# Shaping a nanobody against the sporulation protein YqfC

The target is YqfC, a sporulation protein from Eubacterium, and the sequence used here may be a single domain of it. The site lies mostly on beta strands and partly on loops, mixing aromatic and aliphatic side chains with charged ones.

Target sequence: MKVNIDSVLRNLDLPSDVVEYFPKISIISNLRLLIENHKGIKLYTEKEIIVKCKKFNIEISGSELFIREITDEYIYIFGIVENIKYSMWE

Starting nanobody (VHH): QVQLVESGGGLVQAGGSLRLSCAASGSTSNIELMGWYRQAPGKQREVVATSSIGGVTFYADSVKGRFTISRDNDKNTVDLQMNNLKPEDTADYYCRAAKFDDDDNLLIYWGQGTQVTVSS

In silico complex, binder last:
């Protein structure tokens, strides 16, 4: 299957009303994660951070993880990210 | 390089208080995380509390509600106010700083450590 890069980029520019309702994860390398539209933090350790969302949790695993900044709109996580997975609320 | 200088350790009775201080010097721009770790005899070093440059704090469960971390980004200092101390808090306490270099390597700096002894 051939991936059309232009099509992928256009899909990522969806109207803000669609993005506004769902969690969005932006990743720069394996070191920085931005998570938007969160419902807070469920777990915060150096090896695992679990972010609550509307219908699921986002589980970030790695080493030297920390929350650099958090607001009502986003969470900025730094550290060495090894795994990102989704799980149902507790 | 970053140098960390700790102060404030000592001997205190159970239920008492101590305040630890740590000052960073050298190449101190954009220190992403500063914090306190401790190591009791025969145990592994463990995180006590951290404060990110963005003001987000973390506390180990064993110290939550008793310890307060505070960070001054302009002075590059991080303090740990330790209240209601228990014999279990006895340990060597280490200041730690983390930053990224230009190649996105995570650089870790440690202080020399300061001893806290809590007597019953």
């Amino acid at each position: 299957m051939k991936v059309n890069i232009d099509s992928v980029l256009r899909n990522l520019d969806l109207p803000s009303d669609v993005v506004e309702y769902f969690p969005k994860i932006s990743i720069i390398s394996n070191l920085r994660l931005l998570i938007e539209n969160h419902k807070g933090i469920k777990l915060y350790t150096e090896k695992e951070i679990i972010v609550k969302c509307k219908k699921f949790n986002i589980e970030i695993s790695g080493s030297e993880l920390f929350i650099r900044e958090i607001t009502d709109e986003y969470i900025y996580i730094f550290g060495i990210v090894e795994n990102i997975k989704y799980s149902m609320w507790e | 390089q970053v140098q960390l200088v700790e102060s404030g350790g000592g001997l205190v009775q159970a239920g008492g208080s101590l305040r630890l201080s740590c000052a960073a010097s050298g190449s101190t721009s954009n220190i992403e995380l500063m914090g306190w770790y401790r190591q009791a005899p025969g145990k592994q070093r463990e995180v006590v509390a951290t404060s990110s440059i963005g003001g987000v704090t973390f506390y180990a469960d064993s110290v939550k509600g008793r310890f307060t971390i505070s960070r001054d980004n302009d002075k590059n200092t991080v303090d740990l106010q330790m209240n209601n101390l228990k014999p279990e808090d006895t340990a060597d306490y280490y200041c730690r700083a983390a930053k990224f270099d230009d190649d996105d390597n995570l650089l870790i700096y440690w202080g020399q450590g300061t001893q806290v002894t809590v007597s019953s």

The structures and binding effects described here are plausible, but all are computed and none is measured. Residues are numbered sequentially along each chain, not by an antibody scheme.

At the start, the binder's CDR1 loop lies on target Phe66 and Phe78, CDR2 follows the target strand from Ile67 to Ile70, and CDR3 reaches target Leu31, Arg32 and Glu64. Each trial alters the working design, the best so far, and is compared with it.

## CDR2 and the target strand

The first trial makes the change Ser52→Asp. This binder serine hydrogen-bonds to the backbone of target Ile67 and Arg68 and rests against Arg68. The predicted grip is greatly loosened. No reliable pose emerges, so new contacts cannot be read, but a carboxylate probably cannot replace a hydroxyl as a hydrogen-bond donor.

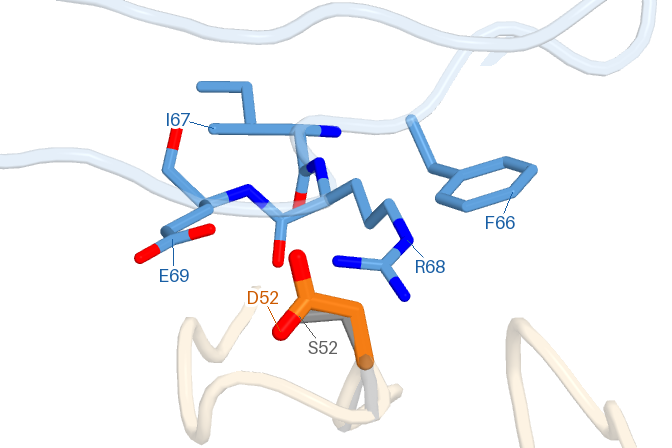
Ser52→Asp is overlaid on the earlier pose near target Ile67 and Arg68, with the old side chain gray, the new one orange and target residues blue. Only one of the repeated predictions is pictured each time, with dashes for its possible hydrogen bonds; the discussion ignores those that don't recur across predictions.

Val56→Pro replaces a binder side chain that lies against target Ile67, Glu69 and Ile70. Binding is predicted to be much weaker. The variant has no dependable placement, perhaps because proline's ring restricts the backbone and distorts CDR2.

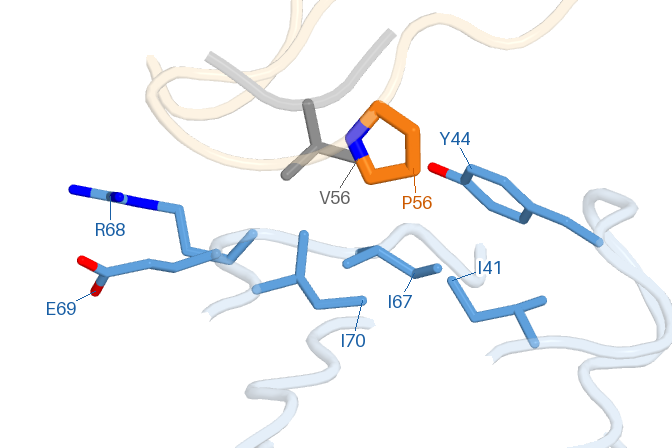
Val56→Pro is shown with target Tyr44 and Ile67 through Ile70.

Next comes Phe58→Arg, where the binder's ring meets target Tyr44. The variant falls far below the working design in predicted binding. Its pose is uncertain, but a long, positively charged side chain may be a poor partner for this aromatic patch.

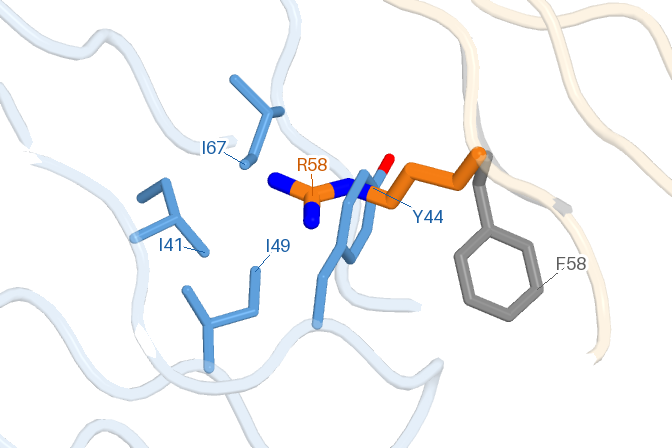
Phe58→Arg is overlaid on the earlier pose near target Ile41, Tyr44, Ile49 and Ile67.

The binder is then altered by Val56→Ala and Arg96→Ser together. The valine touches target Ile67, Glu69 and Ile70, while the CDR3 arginine forms a salt bridge with target Glu64. The modelled hold slackens sharply, and no convincing complex forms. Lost packing, lost charge pairing or both could be responsible.

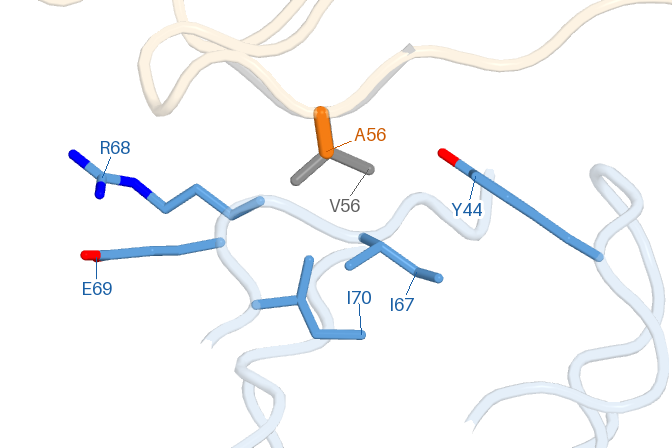
Val56→Ala is overlaid on the earlier pose beside target Ile67, Glu69 and Ile70.

Ser52→Glu returns to the serine that bonds to the backbone of target Ile67 and Arg68. The change is predicted to weaken binding severely, leaving no trustworthy pose. Both acids fare badly despite the target's nearby arginine, which suggests that a small, neutral hydrogen-bonding group matters more here than an opposite charge.

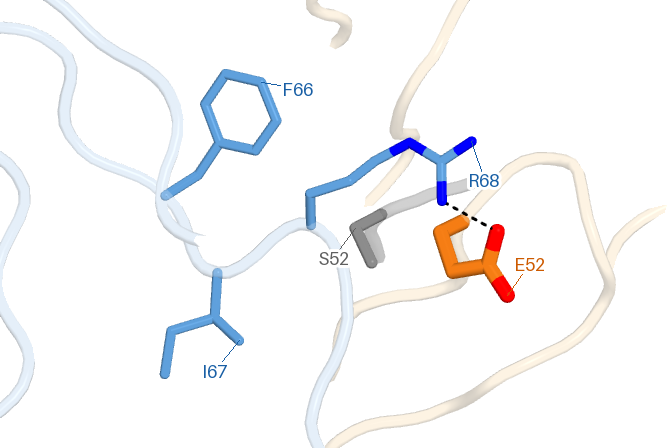
Ser52→Glu is shown with target Phe66, Ile67 and Arg68.

## Around the target's leucine and aromatic rings

Asp104→Glu lengthens a CDR3 residue that touches target Leu31 and forms a salt bridge with target Arg32. The variant is predicted to perform like the working design and is not adopted. Glutamate makes both contacts too, so the pairing appears to tolerate an extra methylene.

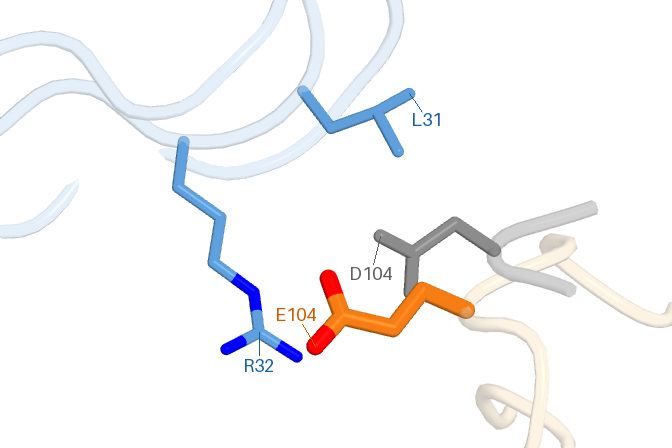
Asp104→Glu is shown with target Leu31 and Arg32.

In CDR1, Leu33→Asn changes a residue that leans on target Phe66. The computed grip is loosened. Asparagine still meets Phe66, but the pose shifts. Binder Tyr37 loses its hydrogen bond to target Glu46, and binder Asp104 and Leu106 lose their packing against target Leu31 and Glu64, respectively, while binder Phe100 gains contact with target Arg32. A small polar amide may sit less well on the ring, with effects across the interface.

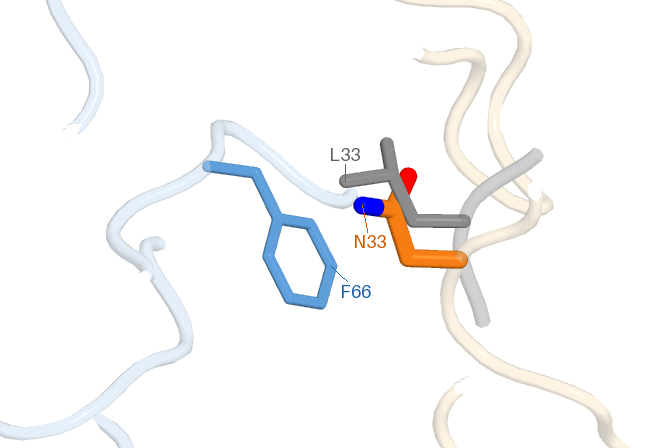
Leu33→Asn is shown with target Phe66.

Phe58→Tyr adds a hydroxyl to the binder ring beside target Tyr44. Predicted binding is essentially unchanged, so phenylalanine stays. Tyrosine makes the same contact, and its hydroxyl seems to add nothing useful.

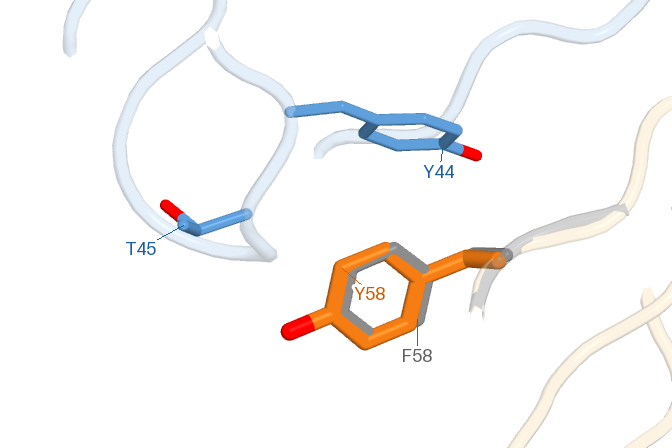
Phe58→Tyr is shown with target Tyr44 and Thr45.

Phe100→Val shrinks a CDR3 side chain that rests on target Leu31 and Phe78. The variant outperforms the working design in predicted binding and takes its place. Valine keeps both contacts, while binder Phe58 now reaches target Thr45 and binder Asp104 gains a hydrogen bond to target Ser29. A smaller hydrophobic group may let the rest of the binder settle more closely.

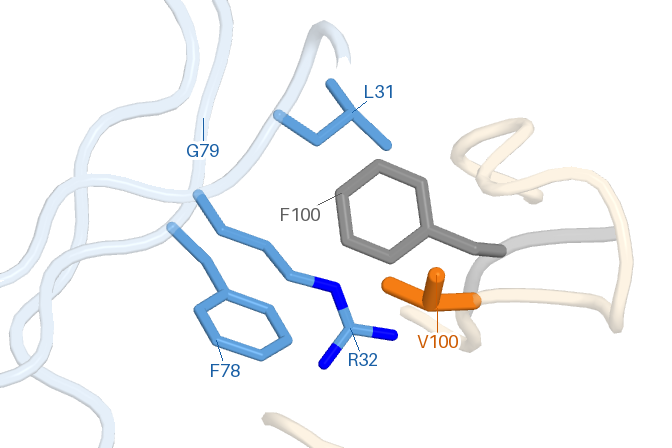
Phe100→Val is shown with target Leu31, Arg32, Phe78 and Gly79.

## The surface around target Tyr44 and Phe66

With Val100 in place, the binder is altered by Phe58→Asn and Ala98→Leu. The phenylalanine touches target Tyr44 and Thr45, and the alanine has no lasting contact with the target. The predicted grip is tightened, and both changes join the working design.

Asn58 stays against target Tyr44 and hydrogen-bonds to its backbone, while Leu98 reaches target Phe66. Binder Arg96 adds a salt bridge to target Glu46, binder Val47 loses contact with that glutamate, and binder Leu106 meets target Ile80. The new hydrogen bond and the added hydrophobic cover are both plausible contributors, but neither change is tested alone.

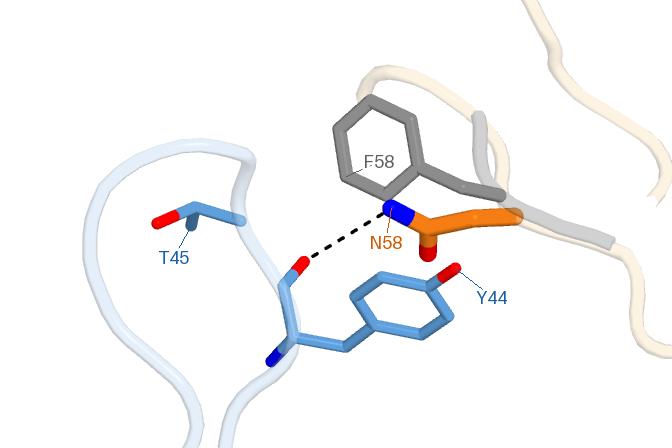
Phe58→Asn is shown with target Tyr44 and Thr45.

Leu33→His revisits the CDR1 leucine on target Phe66. Binding is predicted to stay about the same, and leucine is retained. Histidine also lies against Phe66, and its ring may supply packing surface that asparagine lacks, although those two variants come from different working designs.

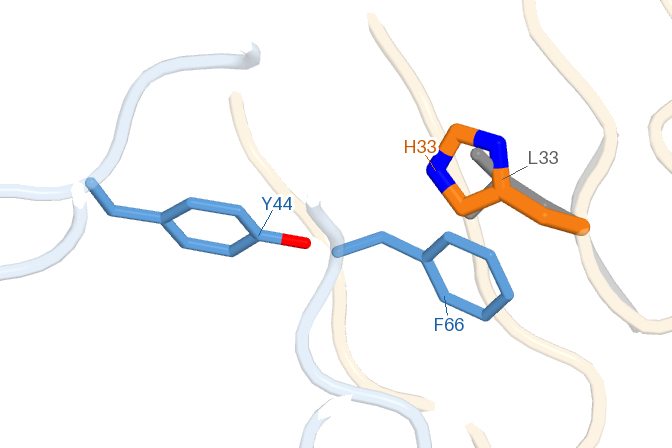
Leu33→His is shown with target Tyr44 and Phe66.

Ser52→Glu is now paired with Arg96→Tyr. The serine bonds to the backbone of target Ile67 and Arg68, and the arginine bridges target Glu46 and Glu64. This variant is computed to underperform the working design by a wide margin, with no credible pose. Glu52 was already damaging by itself, so the trial says little about tyrosine at position 96.

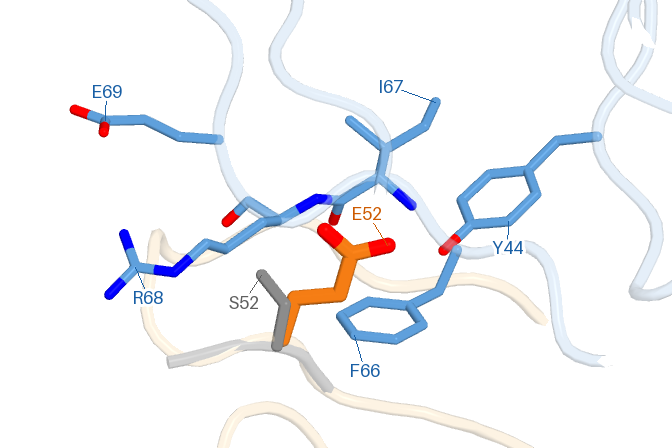
Ser52→Glu is overlaid on the earlier pose near target Tyr44 and Phe66 through Glu69.

Thr50→Ser removes a methyl group from a binder residue that only grazes target Tyr44. The modelled hold remains much as it was, and threonine stays. Serine makes no persistent target contact, so the methyl probably contributes little.

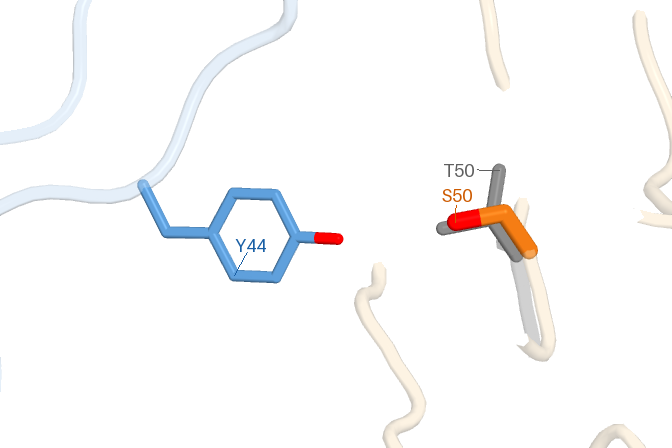
Thr50→Ser is shown with target Tyr44.

## The salt bridges and their surroundings

Glu32→Pro changes a CDR1 residue that lies against target Phe66, Arg68 and Phe78 and forms a salt bridge with that arginine. The prediction is for far weaker binding, and the binder cannot be placed reliably. Proline removes the charge and constrains the loop, and either effect might explain the loss.

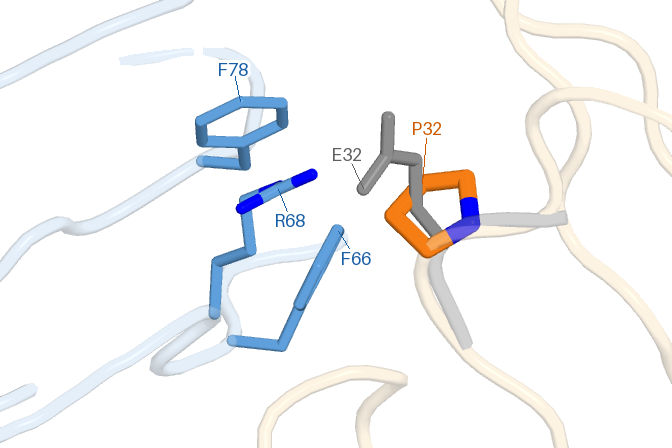
Glu32→Pro is overlaid on the earlier pose near target Phe66, Arg68 and Phe78.

Glu32→Ile replaces the same salt-bridging glutamate, together with Thr57→Phe at a binder position that just brushes target Tyr44. In predicted binding, the variant trails far behind the working design. It has no clear pose. Losing the bridge to target Arg68 would fit both Glu32 variants, but the bulky ring added to CDR2 could also be responsible.

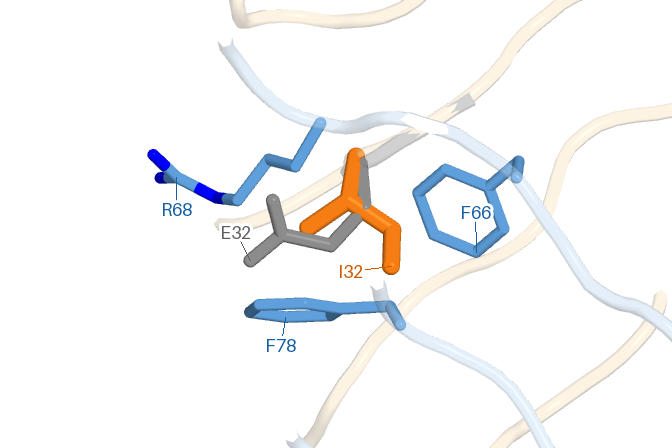
Glu32→Ile is overlaid on the earlier pose near target Phe66, Arg68 and Phe78.

The binder is altered by Thr50→Phe and Arg96→Met. The threonine lightly touches target Tyr44, and the arginine pairs with target Glu46 and Glu64. The expected grip is greatly loosened, with no dependable arrangement of the complex. Methionine cannot form those salt bridges and phenylalanine may crowd the interface, but their effects cannot be separated.

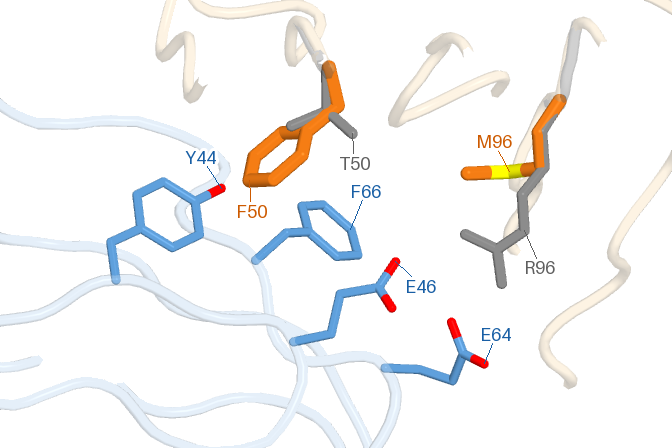
Thr50→Phe and Arg96→Met are overlaid on the earlier pose near target Tyr44, Glu46, Glu64 and Phe66.

## The whole interface

The best design carries Phe58→Asn, Ala98→Leu and Phe100→Val. It is predicted to bind far better than the starting nanobody, with moderate confidence in the modelled interface.

Final nanobody: QVQLVESGGGLVQAGGSLRLSCAASGSTSNIELMGWYRQAPGKQREVVATSSIGGVTNYADSVKGRFTISRDNDKNTVDLQMNNLKPEDTADYYCRALKVDDDDNLLIYWGQGTQVTVSS

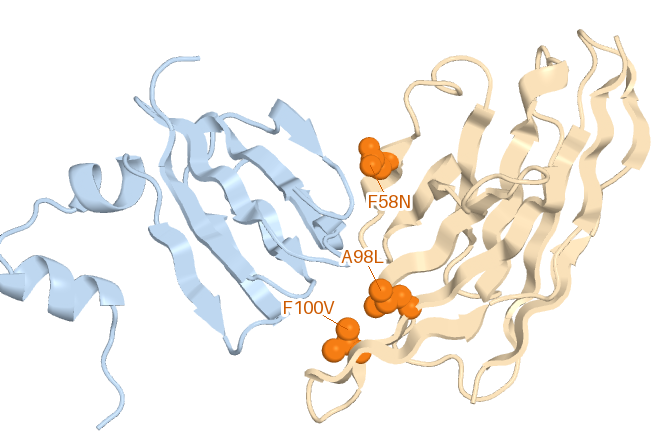
The final complex is shown with the target pale blue, the binder pale orange and the side chains that differ from the start as orange spheres.

The predictions favor a binder whose CDR2 follows the target strand from Ile67 to Ile70, with Ser52 and Gly54 hydrogen-bonding to its backbone and Val56 packing alongside. They favor a compact hydrophobic valine at binder position 100 against target Phe78. As a pair, they also favor Asn58 at the backbone of target Tyr44 and Leu98 on target Phe66, a ring that accepts leucine or histidine from binder position 33.

The favored design also matches the target's charges: binder Glu32 with target Arg68, an acid at binder position 104 with target Arg32, and binder Arg96 with target Glu46 and Glu64, though Arg96 is never changed alone. In the binder, the predictions argue against acids at 52, proline at 32 or 56, arginine at 58 and, less strongly, asparagine at 33.